A binder for this site has to satisfy two kinds of chemistry at once. The target, a bacterial nucleotidyltransferase domain-containing protein, presents leucine, isoleucine and aromatic side chains beside a cluster of carboxylates and several arginines. The problem is to cover the nonpolar surface without leaving buried charges short of partners.

Target sequence: MVDATVMSAIRAYLDQVREAGIHVSRAVLFGSHARGQGGPDSDIDLVVIAPEFDPRPDRELVRRLWRVRATSDSRIEPIAAGVRQWEREDGSALLELARREGVEVG

Starting nanobody sequence: QVKLEESGGGLVQAGGSLRLSCAASGRTSGIYFRGWFRQTPGKERELVAAITGSRGNTHYADSVKGRFTISRDNAKSTVYLQMNSLKPEDTAVYYCAATDIFDLPDYWGPGTQVTVSS

The predicted pose of the binder on its target:
């Protein structure tokens, strides 16, 4: 049960990411907001899944996610993942956590 | 360019406690995820506990909730796993892991053995 204002912030962020040239296919929220337990000071931990990040996210593309965050919602902490990277369970500790506990949001 | 090193493992009797430490060295400024996994021979590794983000969201496997606590000291670039009420089933090699959101890939420590005797 994700708060509606958090969902609105995520959707606006993802739209801006798409405008920045990244073809977001899915997004996964994890952490306290995914559990409906986030407060106003809680991070919005968000995996952004796009083919441009395969096989692994390029550093400059990751910086682009963070630049978009700066003009959107500063609580958002975006994590880049490739489509194939997300589906392969390739040993990434952070992605394993997000797959286990996350909620798809876009 | 990030190196992780676990310490604090050892032999302990059931019901006892241990505190594991994981020190990070090198360029740590982009590290988002710090966590602990464990593995017994012949089994897949499993997540034990993790701490993520600027404000430190914590995550625990169901099998350790209420007994283990993850914490971090950002000034020392170190995460801790306080393990209380240990059971023989907690016997495993414990690995710390970190994920940097600006560089590839995950970083893993070499592991530390925890053995809980009955």
């Amino acid at each position: 049960m994700v708060d509606a204002t958090v969902m609105s912030a995520i959707r606006a962020y993802l739209d801006q990411v798409r405008e920045a040239g990244i073809h977001v296919s899915r997004a996964v929220l994890f952490g306290s907001h995914a559990r409906g337990q986030g407060g106003p000071d809680s991070d919005i931990d968000l995996v952004v899944i796009a083919p441009e990040f395969d096989p692994r996210p390029d550093r400059e593309l990751v910086r682009r996610l963070w630049r978009v965050r700066a003009t959107s919602d500063s609580r958002i902490e975006p994590i880049a993942a490739g489509v194939r990277q997300w589906e392969r369970e390739d040993g990434s500790a952070l992605l394993e956590l997000a797959r286990r506990e996350g909620v798809e949001v876009g | 360019q990030v190196k992780l090193e676990e310490s604090g493992g050892g032999l302990v009797q059931a019901g006892g406690s241990l505190r594991l430490s994981c020190a990070a060295s090198g360029r740590t400024s982009g590290i988002y995820f710090r966590g602990w996994f464990r593995q017994t021979p012949g089994k897949e590794r499993e997540l034990v506990a993790a701490i993520t983000g600027s404000r430190g969201n914590t995550h625990y496997a169901d099998s350790v909730k209420g007994r283990f606590t993850i914490s971090r000291d950002n000034a020392k670039s170190t995460v801790y796993l306080q393990m209380n009420s240990l059971k023989p089933e907690d016997t495993a090699v414990y690995y710390c892991a970190a994920t940097d959101i600006f560089d590839l890939p995950d970083y893993w420590g070499p592991g530390t053995q925890v053995t809980v005797s009955s």

Numbering runs sequentially along each chain, without an antibody scheme. All structures and effects here are computed predictions, plausible but untested by experiment. Each mutant is built on, and compared with, the best design so far, which we call the template.

## Positions 52, 54 and 101

The mutant with tryptophan in place of Thr52, threonine in place of Ser54 and leucine in place of Ile101 is predicted to bind more tightly than the starting design. In CDR2, Thr52 only grazes the target's Phe30, Asp45 and Leu97. Tryptophan packs against all three and hydrogen-bonds to Asp45, suiting a spot that is both greasy and acidic.

Thr54 keeps the hydrogen bonds to target Glu77 but loses one to Asp43, while Leu101 in CDR3 still rests on target Trp66. Nearby, binder Tyr32 switches its hydrogen bond from Asp45 to Glu77. Tryptophan is the likeliest contributor, although this comparison cannot isolate it. All three mutations enter the template.

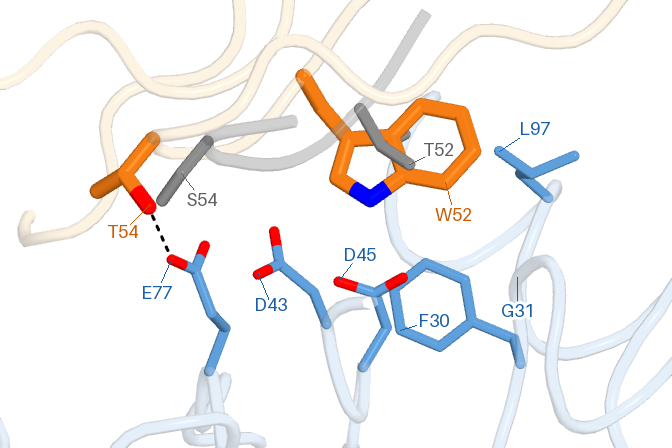
Tryptophan in place of Thr52 and threonine in place of Ser54 near target Phe30, Asp45, Glu77 and Leu97, with old side chains gray, new ones orange and target residues blue. Only one of the repeated predictions is pictured each time, with dashes for its possible hydrogen bonds; the text goes by what most predictions agree on, which may be fewer bonds.

## Positions 32 and 103

When tryptophan in place of Tyr32 and glycine in place of Asp103 are introduced, predicted binding declines. In CDR1, tyrosine packs against the target's Trp66, Glu77, Ile79 and Leu94 and hydrogen-bonds to Glu77. Tryptophan retains only the packing with Glu77 and Ile79. Glycine gives up a salt bridge to target Arg56. Either loss could matter, and the template stays.

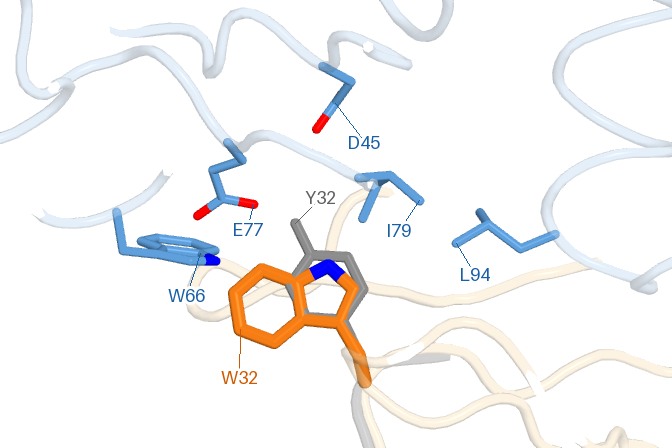
Tryptophan in place of Tyr32, with target Trp66, Glu77, Ile79 and Leu94.

## Positions 57 and 99

With threonine in place of Asn57 and valine in place of Thr99, the binder is expected to bind more tightly. Thr57 in CDR2 gives up a hydrogen bond to target Asp43 and makes only glancing contact. Val99 in CDR3 leans on target Leu94, as threonine does. Trading a hydroxyl for a methyl beside leucine plausibly eases burial, but the credit cannot be divided. Both mutations are carried forward.

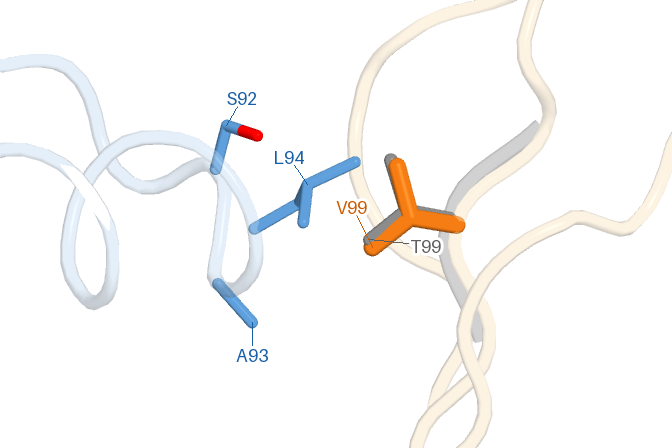
Valine in place of Thr99, with target Ser92, Ala93 and Leu94.

## Position 105

Taken alone, glutamate in place of Pro105 is predicted to tighten binding. The CDR3 proline has no lasting contact with the target, whereas glutamate forms a salt bridge with its Arg56. This charge pair probably explains the gain, which comes even though binder Phe33 loses contact with target Ala93. Glu105 joins the template.

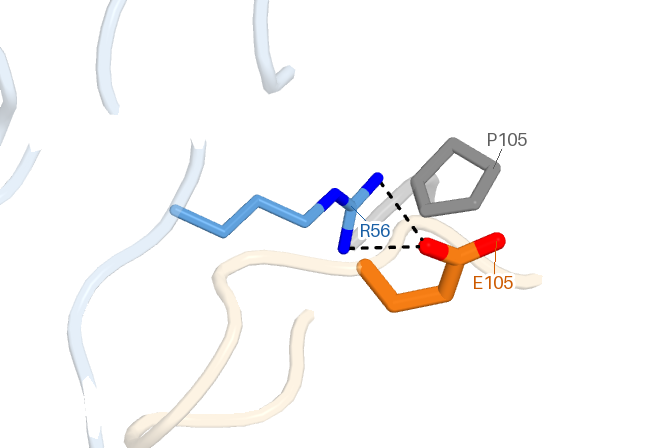
Glutamate in place of Pro105, with target Arg56.

## Position 33

When tyrosine is introduced in place of Phe33, modelled binding holds steady. Both CDR1 rings lie against target Leu94, and tyrosine also reaches Ala93. Its hydroxyl finds no hydrogen-bond partner on the target, which may be why it adds so little. The template keeps phenylalanine.

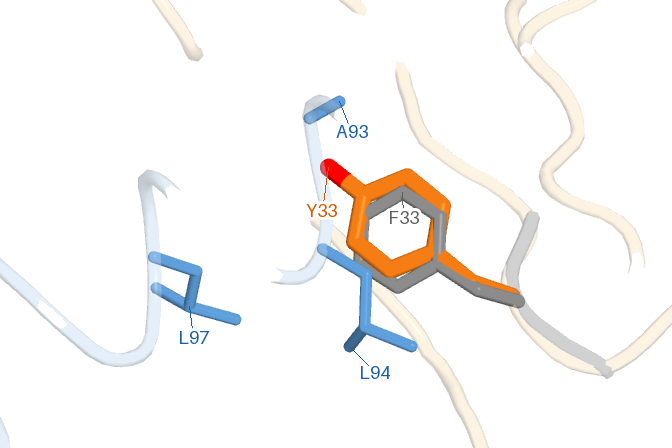
Tyrosine in place of Phe33, with target Ala93, Leu94 and Leu97.

## Positions 54, 101 and 103

With serine in place of Thr54, isoleucine in place of Leu101 and threonine in place of Asp103, the binder is expected to bind about as tightly. Serine preserves the hydrogen bonds to target Glu77, and isoleucine covers target Trp66 and adds Ile79. Asp103 by now only brushes target Arg56, as does threonine. The template stays. Since two of these mutations are reversions, the result points to Trp52 as the source of the first gain.

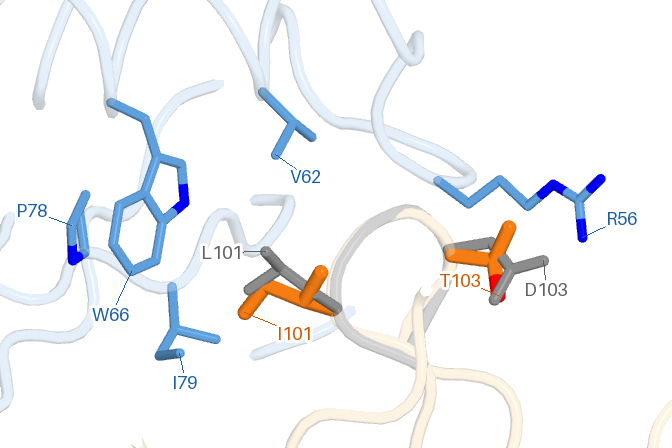
Isoleucine in place of Leu101 and threonine in place of Asp103, with target Arg56, Trp66 and Ile79.

## Position 59

The mutant with tyrosine in place of His59 is predicted to bind about as tightly as the template. This CDR2 histidine lies against the target's Leu97 and Glu101. Tyrosine keeps Leu97 but exchanges Glu101 for a hydrogen bond to target Arg100, apparently an even trade. Histidine remains.

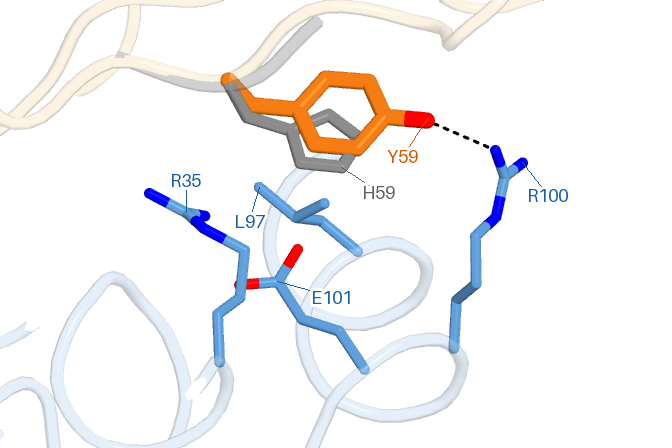
Tyrosine in place of His59, with target Leu97, Arg100 and Glu101.

## Positions 27, 55 and 104

When threonine in place of Arg27, tyrosine in place of Arg55 and tyrosine in place of Leu104 are introduced, predicted binding declines sharply. Binder position 27 has no stable contact either way. Arg55 in CDR2 forms a salt bridge with target Asp43 and a hydrogen bond to the backbone of Asp41, and tyrosine loses both.

In CDR3, Leu104 sits against target Ile79 and Leu95. Tyrosine lets go of Leu95, gaining Pro57 and a hydrogen bond to the backbone of Ala80. The lost charge pair and the altered packing are both suspects. No mutation is kept.

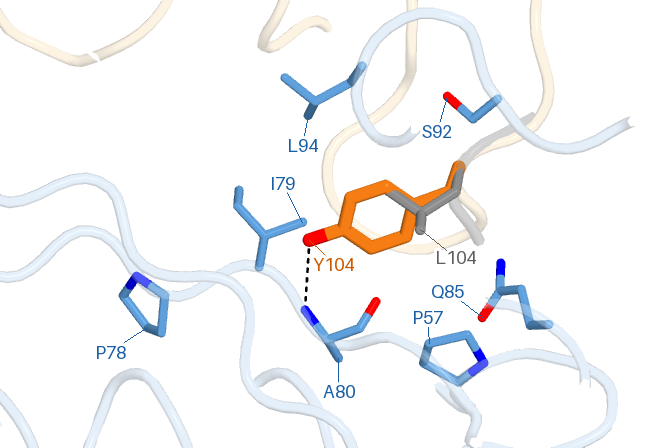
Tyrosine in place of Leu104, with target Pro57, Ile79 and Ala80.

## Positions 54, 55 and 106

With tryptophan in place of Thr54, asparagine in place of Arg55 and tyrosine in place of Asp106, the binder is expected to bind far less tightly. No reliable bound arrangement emerges, so new contacts cannot explain the result. In the template, Thr54 and Arg55 engage the target's acidic cluster, while Asp106 in CDR3 hydrogen-bonds to target Ser92 and the backbone of Ala93. Disturbing all three polar anchors may be too much. The template stands.

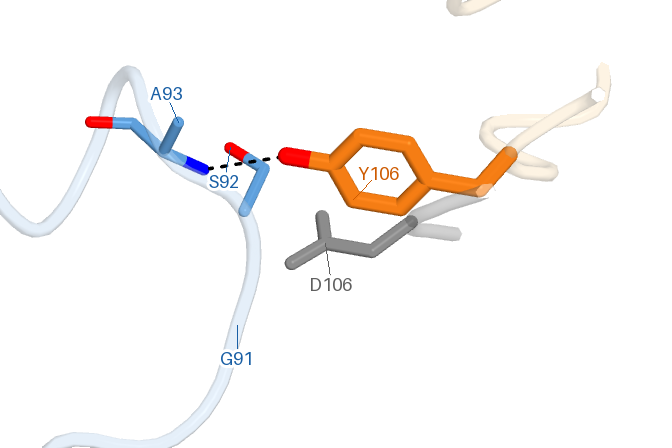
Tyrosine in place of Asp106, with target Gly91, Ser92 and Ala93.

## Positions 33, 99 and 106

The mutant with valine in place of Phe33, threonine in place of Val99 and asparagine in place of Asp106 is predicted to bind much less tightly. Val33 still reaches target Leu94, but Thr99 slips away from it. Asn106 loses the hydrogen bonds to target Ser92 and Ala93, perhaps because an amide accepts them less well than a carboxylate. The mutations all fall around one patch and may compound each other. None is retained.

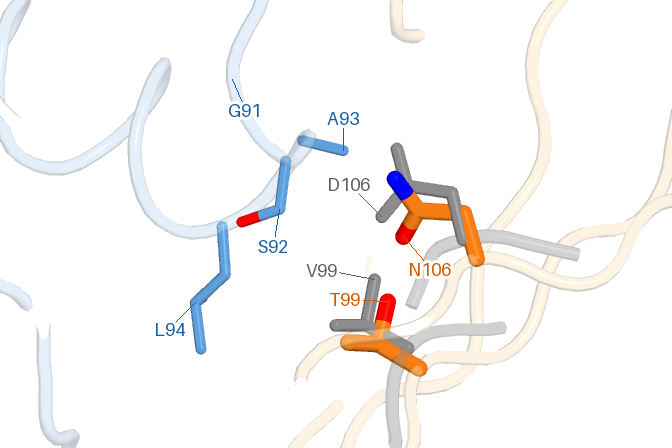
Asparagine in place of Asp106 and threonine in place of Val99, with target Ser92, Ala93 and Leu94.

## Positions 53, 102 and 104

When alanine in place of Gly53, isoleucine in place of Phe102 and aspartate in place of Leu104 are introduced, predicted binding falls steeply. The complex is too uncertain for its contacts to be read. In the template, Gly53 skims target Glu77, Phe102 lies against target Arg59 and Val62, and Leu104 covers target Ile79 and Leu95. A carboxylate on that last, nonpolar patch is likely to be costly, though the other mutations may contribute. The template is unchanged.

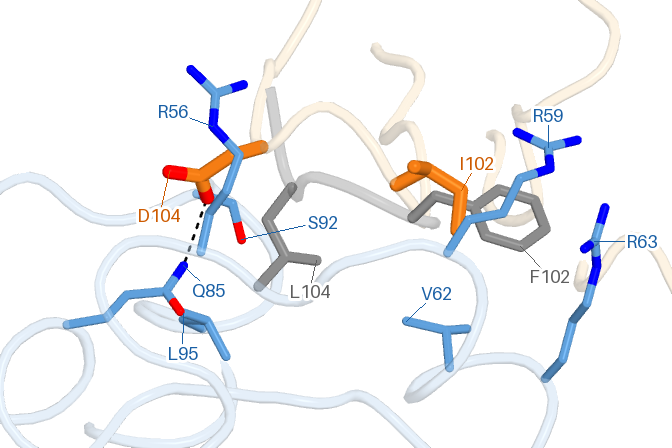
Aspartate in place of Leu104 and isoleucine in place of Phe102, with target Arg59, Val62 and Leu95.

## Positions 32 and 57

With tryptophan in place of both Tyr32 and Thr57, the binder is expected to bind far more weakly. The model settles on no convincing complex, leaving the cause open. Both mutants containing Trp32 fare poorly, suggesting that tyrosine fits better beside target Glu77. A bulky ring at binder position 57 may also crowd target Asp43 and Asp45. Neither mutation is kept.

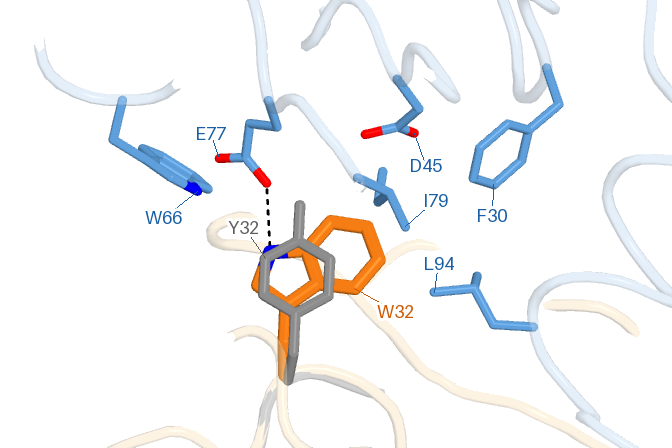
Tryptophan in place of Tyr32, with target Trp66, Glu77, Ile79 and Leu94.

## Position 99

Taken alone, tryptophan in place of Val99 is predicted to weaken binding greatly. It keeps valine's contact with target Leu94, adds Ile79 and Ser92, and hydrogen-bonds to the serine. However, binder Leu104 leaves target Ile79 and Leu95 for Pro57. The large ring seems to displace a well-seated neighbour, a reminder that added contacts need not mean a better fit. Valine stays.

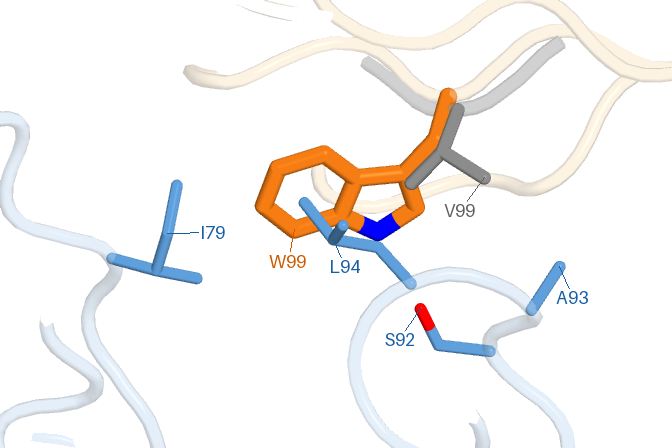
Tryptophan in place of Val99, with target Ile79, Ser92 and Leu94.

## Position 103

When glutamate is introduced in place of Asp103, computed binding is about the same. The longer side chain turns a marginal contact with target Arg56 into packing and a salt bridge. Binder Glu105 already pairs with that arginine, so a second acid may be redundant. The template keeps aspartate.

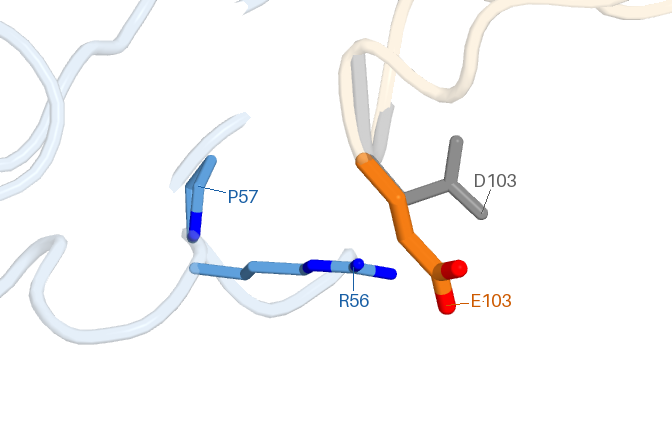
Glutamate in place of Asp103, with target Arg56 and Pro57.

## Position 52

With valine in place of Trp52, the binder is expected to bind much less tightly. Tryptophan spans the target's Phe30, Gly31, Asp45 and Leu97 and hydrogen-bonds to Asp45, whereas valine reaches only Phe30. Binder Tyr32 and Phe33 pick up Asp45 and Leu97, respectively, but apparently cannot compensate. This single mutation isolates the value of Trp52, which stays.

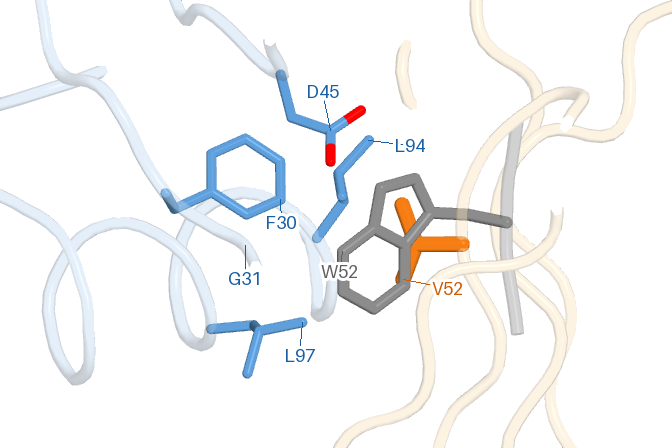
Valine in place of Trp52, with target Phe30, Gly31, Asp45 and Leu97.

## Positions 33 and 57

The mutant with leucine in place of Phe33 and arginine in place of Thr57 is predicted to bind less tightly. Leucine maintains contact with target Leu94. Unlike threonine, arginine forms salt bridges with target Asp43, Asp45 and Glu77, while binder Arg55 loses its packing against Asp43. The contacts do not readily explain the decline, though competition between the arginines or loss of the aromatic ring could contribute. The template stays.

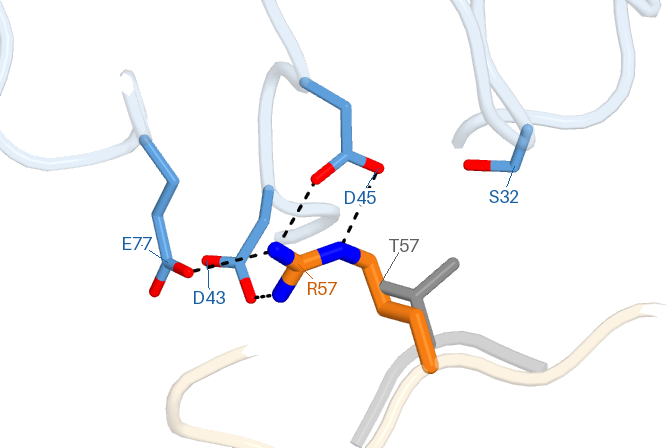
Arginine in place of Thr57, with target Asp43, Asp45 and Glu77.

## Position 58

When glycine is introduced in place of Thr58, predicted binding changes little. This CDR2 position loses its backbone hydrogen bond to target Arg35. Elsewhere, binder His59 leaves target Glu101 and binder Asp106 gains packing against target Ala93. These shifts appear to be minor or to cancel, and threonine remains.

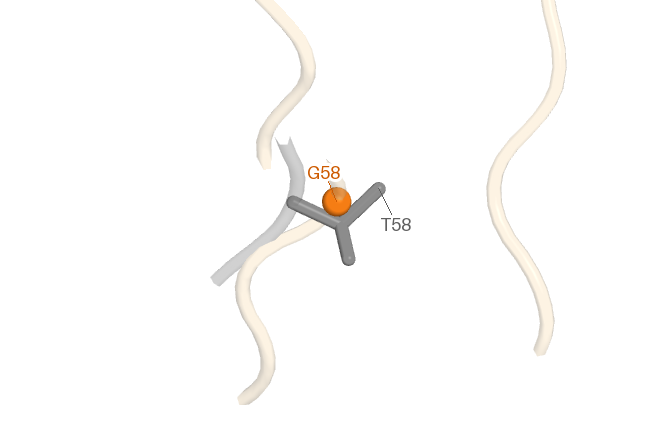
Glycine in place of Thr58, with no target residue close enough to be drawn.

## What the target asks of a binder

The best design carries Trp52, Thr54, Thr57, Val99, Leu101 and Glu105. It is predicted to bind far more tightly than the starting nanobody, through a confidently modelled interface.

Final sequence: QVKLEESGGGLVQAGGSLRLSCAASGRTSGIYFRGWFRQTPGKERELVAAIWGTRGTTHYADSVKGRFTISRDNAKSTVYLQMNSLKPEDTAVYYCAAVDLFDLEDYWGPGTQVTVSS

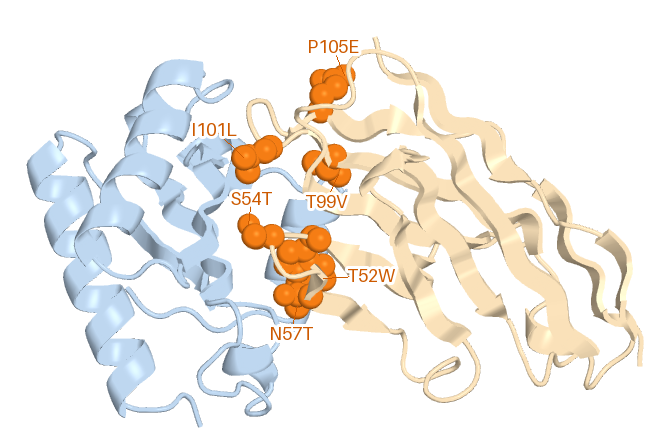
The final complex, with the target pale blue, the binder pale orange and side chains that differ from the start as orange spheres.

The predictions favor, most clearly, three features in the binder: tryptophan at 52 to cover target Phe30 and Leu97 while bonding to Asp45, a compact side chain such as valine at 99 against target Leu94, and glutamate at 105 to pair with target Arg56.

Evidence from combined mutations also supports keeping binder Tyr32 by target Glu77, Arg55 by target Asp43, Leu104 on target Ile79 and Leu95, and Asp106 by target Ser92 and Ala93. There is more freedom elsewhere in the binder: either phenylalanine or tyrosine serves at 33, serine or threonine at 54, histidine or tyrosine at 59, and leucine or isoleucine at 101.

The predictions argue against shrinking position 52 or putting a large ring at 99 and, less certainly, against tryptophan at 32, bulk at 57 or charge at 104. An additional salt bridge appears to offer little where the target's charge already has a partner.